The starting design was an antibody Fv set against adenosylmethionine decarboxylase from Actinomycetes. Its heavy chain lay mainly on the target's helices, while its light chain reached along a neighbouring loop. All the structures and binding effects described here came from computation, and none from experiment.

Target sequence: MIHAVYDMTGCDLATLSGEQLMAAMRDTALLLGCTIRTQLIEPFQPHGATCVLVLAESHILVSTWPESGLAHLDVFTCRADVDPDEAIGPLLAALGGQVRNAQRVPRLAPE

Starting design: VH: QITLKESGPTLVKPTQTLTLTCTVSGFDLAKFLIHWIRQPPGKALEWLGVIHGPTSIHYNAAFMSRLTITKDNSKNQVVLTMNNMDPVDTATYYCARLEIEIGFFAYWGQGTLVTVSS VL: DIQMTQSPSSLSASVGDRVTITCKASQDILDILAWYQQKPGKAPKLLIYDASKRFTGVPDRFSGSGYGTDFTFTISSLQPEDIATYFCQQLISIPWTFGQGTKLEIK

Here is the predicted structure of the unmutated complex.
Amino acid sequence: MIHAVYDMTGCDLATLSGEQLMAAMRDTALLLGCTIRTQLIEPFQPHGATCVLVLAESHILVSTWPESGLAHLDVFTCRADVDPDEAIGPLLAALGGQVRNAQRVPRLAPE
Amino acid sequence: QITLKESGPTLVKPTQTLTLTCTVSGFDLAKFLIHWIRQPPGKALEWLGVIHGPTSIHYNAAFMSRLTITKDNSKNQVVLTMNNMDPVDTATYYCARLEIEIGFFAYWGQGTLVTVSS
Amino acid sequence: DIQMTQSPSSLSASVGDRVTITCKASQDILDILAWYQQKPGKAPKLLIYDASKRFTGVPDRFSGSGYGTDFTFTISSLQPEDIATYFCQQLISIPWTFGQGTKLEIK
């Protein structure tokens, strides 16, 4: 199981709505080959959001801070056949900016 | 103005390989997913697959053994190749793009009818 | 695969009538469902997304509702230009699947 995390800086977030971000997250889920189970858009005050997309045995989470041009991406997947780096392109395009910190945390698989 | 246009042969013989080209304009192809969808005459639309980049591709499992999708960003082109065509593959073939703000198919090509017969 | 079943497969109605079409998913698809209009020889045109939201430029006589497995598409007052086939589509799970269509005719 892979838990991939990404920090993005220099993002163009001033006009990015939670709905637009969720649409990009659904595109990533499509590229992972995952079925969507639940979606949640939780706006921050005064700006930004945390968006959660719950997938069959996987999830995608993105938090944005428009004032800092910062986004945190979290991709947890049980799919061994798709690399998260290969699937996040739509998110990178929607957010703009560049990846600064990318890490992979191996997680124990259920027996 | 966002446009997509399918081009290729309109008649293919059984067992031959179909190659269709989707030419796009009005957006940066490198940043967008392009889908292929077909519609047999009088029947429901069938989603065939999607491409984002050279290693970011998904196919409908029902077609994946015969189907290849490629993308050339410099030519604004996405190419569908389907091997071993059969008369049941007679359909109008579309390329389509989602509207980024909502994630639903707002942009379609005009479609090209491909007939598979002897 | 998720089956999308529309009802009815065809209907005839008069100008000004309220028209209702239903779409049933074989499993829960939340509200991740679209409705399309397709005229003969043309590509589908997006009308409704997220089950109930009208796409840009779509007249307000078109509406949708539903969540989970049962969805409804309504034309509140049928116009002559609304002659078409209407399809639903789920976008929750690949392969993305479409309803078989409802052919709408004017009496």

Residues are numbered sequentially along each chain, rather than by an antibody scheme, and the binder's are marked heavy or light. Target Leu30 was surrounded by heavy Trp47, heavy Val50 and light Trp96, while target Leu31 lay against heavy Leu33, His52, Ser56 and His58. Polar contacts bordered this hydrophobic patch. Heavy Thr55 and Ser56 hydrogen-bonded to target Glu86, light Asp50 formed a salt bridge with target Arg26, and light Ile92 and Ser93 met the target loop at Ile36 and Thr35. Each variant was compared with its parent, the best design up to that point.

Leucine in place of light Ser93 was predicted to weaken binding greatly. In the parent, this CDR-L3 serine both rested against target Thr35 and hydrogen-bonded to it. Leucine is larger and has no hydroxyl, so it probably cost the bond and crowded the loop, although the variant could not be placed on the target reliably enough to tell.

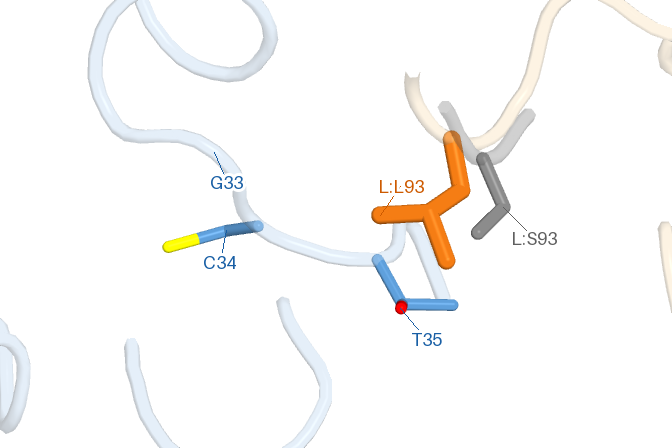
Leucine (orange) in place of light Ser93 (gray), with target Gly33, Cys34 and Thr35 in blue. Throughout, dashed lines are the polar contacts of just the one model drawn; only those that persist from model to model count as bonds in the text.

With leucine in place of heavy Ile100, predicted affinity fell. The CDR-H3 isoleucine had only grazed target Gln20 and Ala23, and the variant gave no dependable binding geometry, so the contacts did not explain the loss. The two side chains are isomers, and moving the branch away from the backbone may have changed the loop's preferred shape.

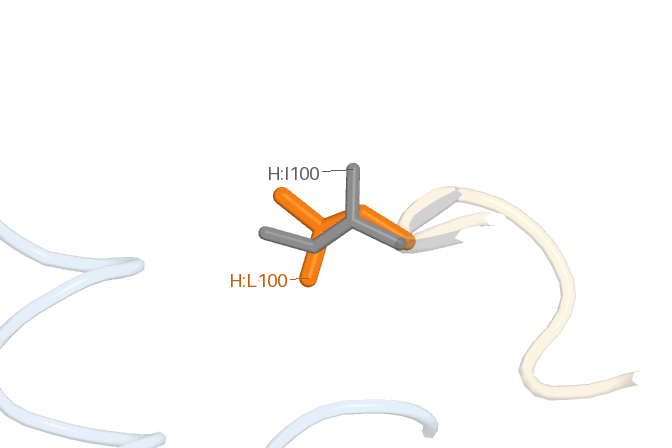
Leucine in place of heavy Ile100, with no target residue near enough to be drawn.

Asparagine in place of light Asp31 was predicted to strengthen binding. The aspartate in CDR-L1 had made only marginal contact with target Gln39, whereas asparagine hydrogen-bonded to it. An amide can donate a hydrogen bond as well as accept one, and it is cheaper to remove from water than a carboxylate, which may have suited this neutral partner. The gain came despite lost packing between heavy Leu33 and target Pro90, and between light Ile94 and target Gly33. This variant became the parent.

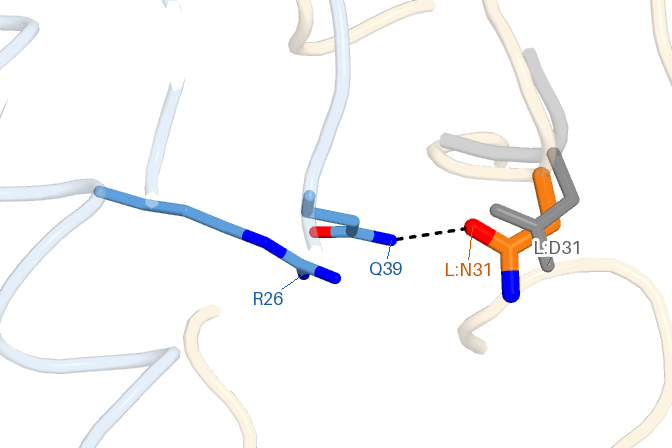
Asparagine in place of light Asp31, shown with target Arg26 and Gln39.

The predicted effect of lysine in place of heavy Leu98 was strongly negative. Leucine, in CDR-H3, had scarcely reached target Asp27. Lysine formed a salt bridge with it, but elsewhere light Ser93 lost its hydrogen bond to target Thr35. A charge brought into an interface must shed water, and here the new pairing may not have repaid that cost and the disturbance nearby.

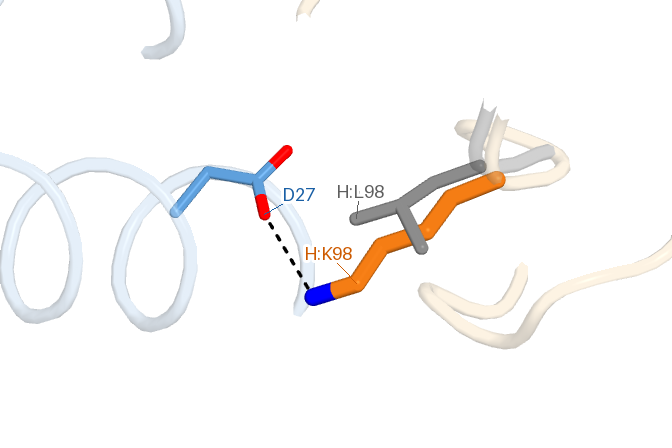
Lysine in place of heavy Leu98, beside target Asp27.

Methionine in place of light Ile32 was predicted to diminish binding sharply. In the parent, this CDR-L1 residue nestled against target Arg26 and Ile36, but the variant's position on the target was uncertain. Since methionine is also hydrophobic, the result suggested that the compact, branched shape of isoleucine mattered, and that a longer, flexible chain was a poor substitute.

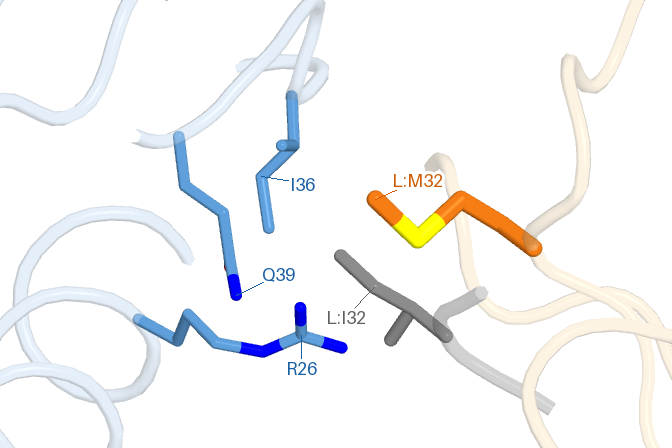
Methionine in place of light Ile32, with target Arg26, Ile36 and Gln39.

With valine in place of light Ile92, predicted affinity rose. Both residues lay against target Ile36 and made a main-chain hydrogen bond with its backbone, so the contacts offered no clear reason for the gain. Valine keeps the branch at the beta carbon while being one carbon smaller, which perhaps let CDR-L3 settle more comfortably. The mutation was carried forward alongside light Asn31.

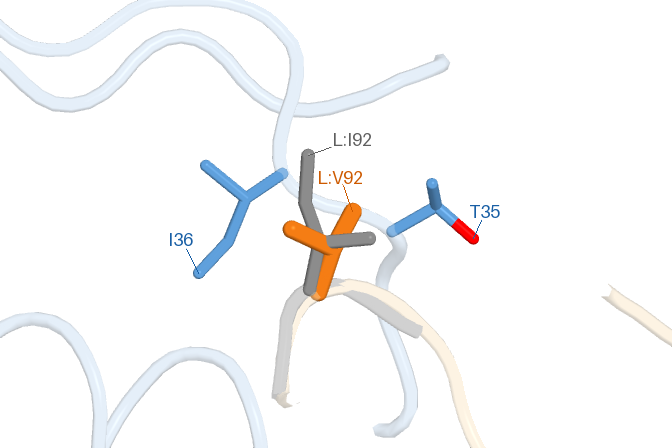
Valine in place of light Ile92, next to target Thr35 and Ile36.

Arginine in place of light Ser93 had a large negative predicted effect. The serine had still been touching and hydrogen-bonding to target Thr35, and no trustworthy arrangement of the complex emerged with arginine. Unlike leucine, arginine can donate hydrogen bonds, so the similar outcomes pointed to a need for a short side chain at this position.

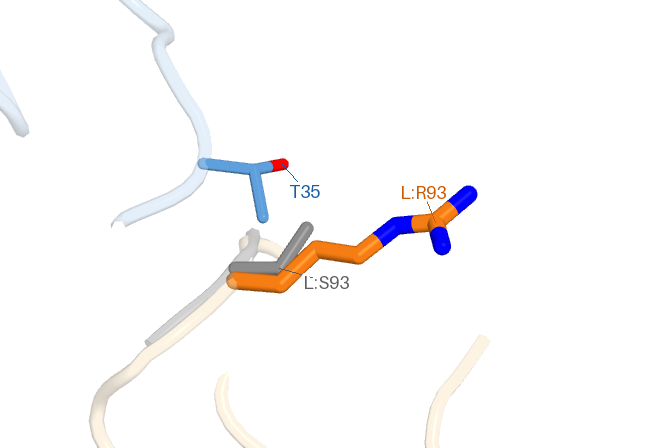
Arginine in place of light Ser93, beside target Thr35.

Glutamine in place of light Leu30 was predicted to weaken binding. The CDR-L1 leucine had leaned on Arg37 and Thr38 in a target strand, and glutamine exchanged that packing for a hydrogen bond to the backbone of target Arg37. Heavy Ser56 and His58 also lost their bonds to the backbones of target Glu86 and Leu30, respectively. The new polar contact was apparently worth less than what it displaced.

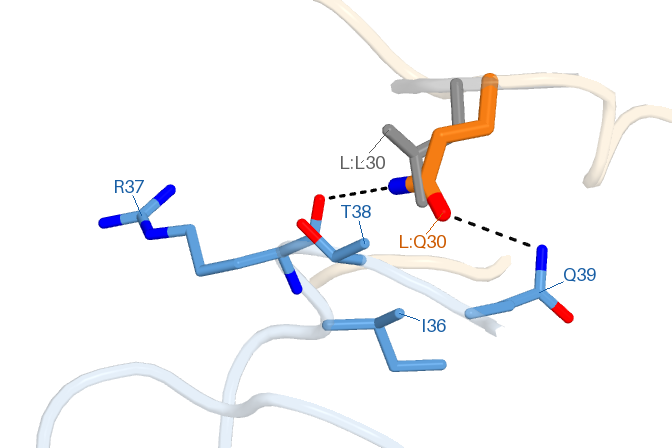
Glutamine in place of light Leu30, with target Ile36, Arg37, Thr38 and Gln39.

Tyrosine in place of heavy His58 was predicted to diminish binding. In the parent, this CDR-H2 histidine touched target Leu31 and hydrogen-bonded to the backbone of target Leu30 and Leu31, near the end of a helix. Tyrosine merely rested on target Gly33. A helix's last turn has carbonyls free to accept hydrogen bonds, and the larger, rigid ring probably held its hydroxyl in an unsuitable place to reach them.

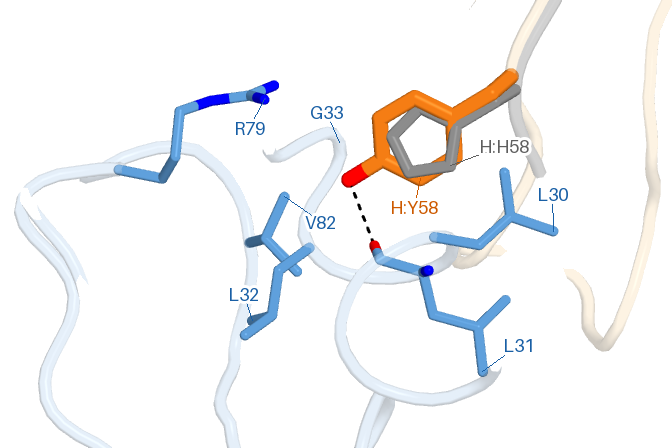
Tyrosine in place of heavy His58, with target Leu30 through Gly33, Arg79 and Val82.

Threonine in place of light Val92 left predicted affinity essentially unchanged. The backbone hydrogen bond with target Ile36 survived, though the packing against that residue did not, and light Leu30 gained contact with target Gln39. Threonine has nearly the shape of valine, with a hydroxyl replacing a methyl, so shape seemed to count for more here than hydrophobicity. The parent kept its valine.

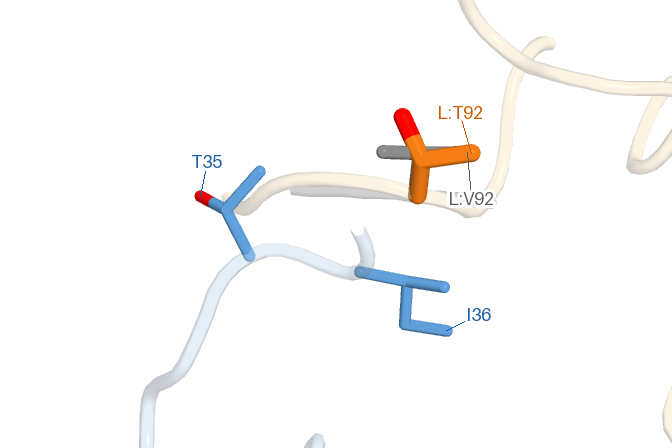
Threonine in place of light Val92, shown with target Thr35 and Ile36.

With leucine in place of heavy Val50, predicted affinity fell steeply. Valine, in CDR-H2, had sat against target Leu30 in the hydrophobic patch. Leucine gave up that contact and only brushed target Leu31, while light Leu30 came away from target Thr38. The longer side chain probably did not fit the same space and shifted the partners, a reminder that extra hydrophobic bulk need not improve packing.

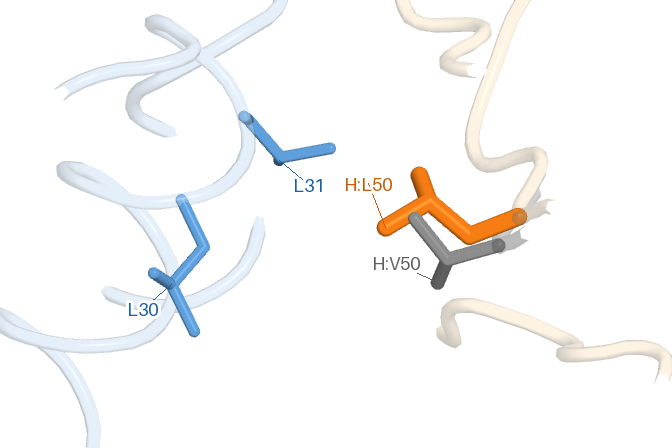
Leucine in place of heavy Val50, near target Leu30 and Leu31.

Lysine in place of light Asp50 was predicted to weaken binding severely. The CDR-L2 aspartate had formed a salt bridge with target Arg26, and lysine paired with target Glu19 instead. The hydrogen bonds from light Asn31 to target Gln39 and from heavy His58 to the backbone of target Leu30 disappeared, as did the contact of light Leu30 with target Thr38. Reversing the charge near the arginine likely unsettled the interface more than the substitute bridge could offset.

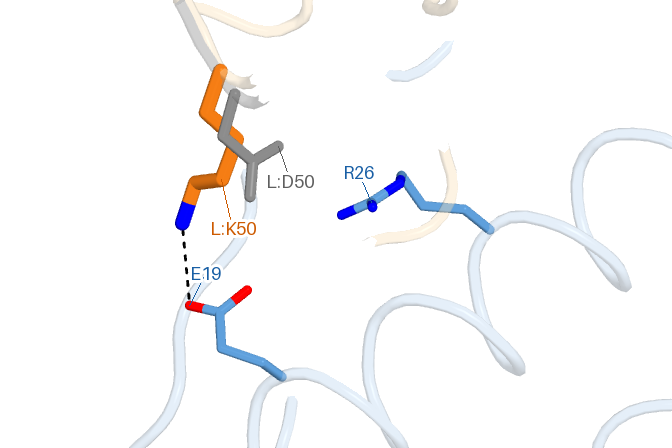
Lysine in place of light Asp50, with target Glu19 and Arg26.

For tyrosine in place of heavy Ser56, the predicted effect was negative and large. The CDR-H2 serine had hydrogen-bonded to the backbone of target Glu86. Tyrosine spread across target Val82, Asp83 and Glu86 and bonded to the backbone of target Asp83 instead. This broader contact did not itself explain the loss, though covering acidic, well-hydrated surface with an aromatic ring may have been costly.

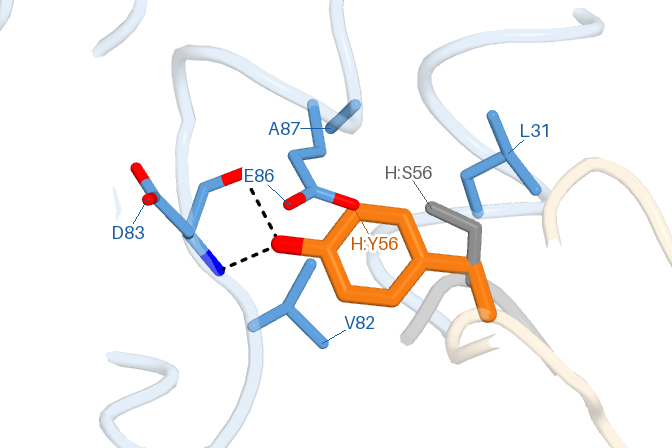
Tyrosine in place of heavy Ser56, among target Leu31, Val82, Asp83, Glu86 and Ala87.

Asparagine in place of light Ile32 was predicted to diminish binding greatly. The parent's isoleucine lay against target Arg26, Ile36 and Gln39, spanning helix, loop and strand, while the variant had no reliably defined binding mode. A small polar amide would be expected to fill such a site poorly. Together with the methionine result, this suggested a need for both the shape and the nonpolar character of isoleucine.

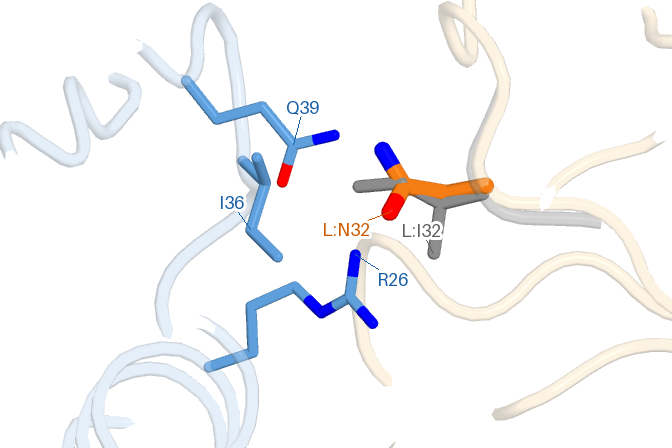
Asparagine in place of light Ile32, laid onto the parent's pose, with target Arg26, Ile36 and Gln39.

Predicted affinity fell far with arginine in place of light Val92. Valine had fitted against target Ile36 while the two backbones hydrogen-bonded, and the arginine complex was too uncertain for its contacts to be read. Backbone pairing brings chains close together, which plausibly left little room for a long, charged side chain.

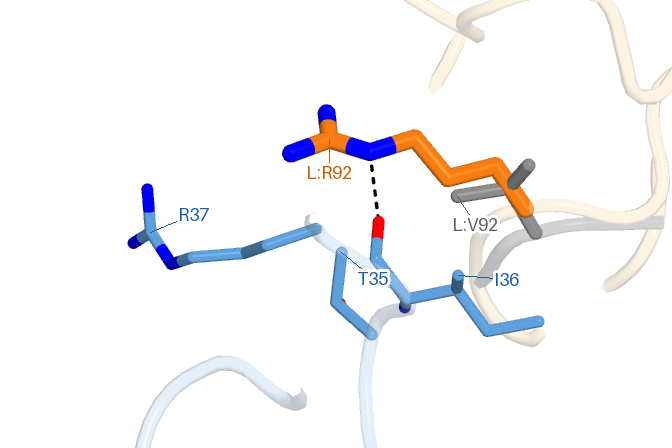
Arginine in place of light Val92, with target Thr35, Ile36 and Arg37.

Glycine in place of light Val92 was predicted to weaken binding by a wide margin. It preserved the backbone bond to target Ile36 but had no side chain to lay against it. Heavy His58 lost its bond to the backbone of target Leu30, and new packing by heavy Trp47, heavy His52 and light Ile94 did not compensate. Because threonine had given up the same local packing without penalty, glycine's flexibility was a likelier cause: a beta-branched residue may have held the loop in shape.

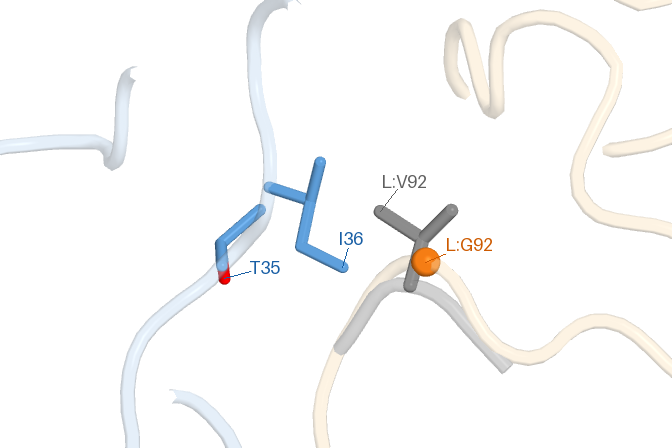
Glycine in place of light Val92, beside target Thr35 and Ile36.

Tryptophan in place of heavy Ile102 had a strongly negative predicted effect. The CDR-H3 isoleucine had been only lightly in touch with target Ala23 and Arg26. Tryptophan pressed against target Glu19, and its backbone hydrogen-bonded to target Arg26. These added contacts left the outcome unexplained, although accommodating so large a ring might have strained the loop.

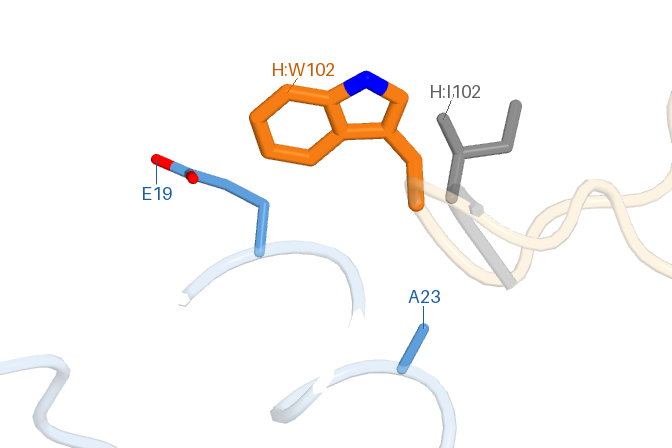
Tryptophan in place of heavy Ile102, near target Glu19 and Ala23.

Arginine in place of heavy His58 was predicted to boost binding. Histidine had bonded to the backbone of target Leu30 and Leu31. Arginine bonded to that of target Leu31 and Leu32, lay along target Leu31 and Gly33, and reached target Asp81 to form a salt bridge. Unlike tyrosine, this flexible donor seemed able to satisfy the helix end while also finding an opposite charge. That apparently outweighed its nearness to the positive target Arg79 and the lost contact between heavy Glu101 and target Gln20. Heavy Ser56 meanwhile traded its bond to target Glu86 for contact with target Leu31. The mutation was kept.

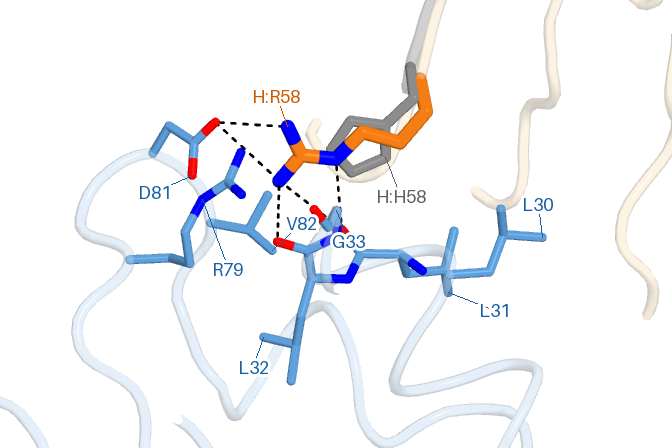
Arginine in place of heavy His58, with target Leu30 through Gly33, Arg79, Asp81 and Val82.

The best design overall combined light Asn31, light Val92 and heavy Arg58. It was predicted to bind far more strongly than the starting design, and its interface was modelled with confidence.

Final design: VH: QITLKESGPTLVKPTQTLTLTCTVSGFDLAKFLIHWIRQPPGKALEWLGVIHGPTSIRYNAAFMSRLTITKDNSKNQVVLTMNNMDPVDTATYYCARLEIEIGFFAYWGQGTLVTVSS VL: DIQMTQSPSSLSASVGDRVTITCKASQDILNILAWYQQKPGKAPKLLIYDASKRFTGVPDRFSGSGYGTDFTFTISSLQPEDIATYFCQQLVSIPWTFGQGTKLEIK

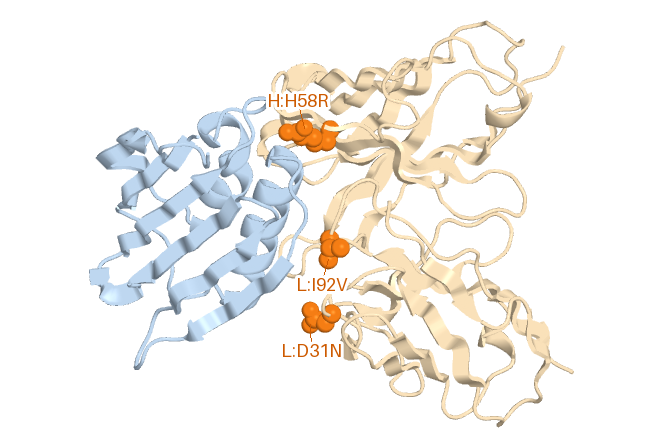
The whole final complex, with the target in pale blue, the binder in pale orange and the side chains that differ from the start as orange spheres.

For this target, the predictions favored a binder that covered target Leu30 with heavy Val50 and light Trp96, covered target Leu31 with heavy Leu33 and His52, and fitted light Ile32 against target Arg26, Ile36 and Gln39. Along the target's loop and strand, they favored a small beta-branched residue, valine or threonine, at light 92, a serine at light 93 and a leucine at light 30. The preferred polar groups each had a definite partner: a neutral amide at light 31 for target Gln39, an acid at light 50 for target Arg26, and a long, positively charged donor at heavy 58 for the helix end and target Asp81.

The predictions went against bulky replacements at light 92 and 93 and heavy 56 and 102, glycine at light 92, a polar amide at light 30 or 32, tyrosine at heavy 58, and lysine at light 50 or heavy 98. Even conservative hydrophobic exchanges were unfavorable at heavy 50, heavy 100 and light 32. A new salt bridge or a broader contact was not enough by itself to raise predicted affinity, and the favored side chains were those that appeared to suit the existing fit.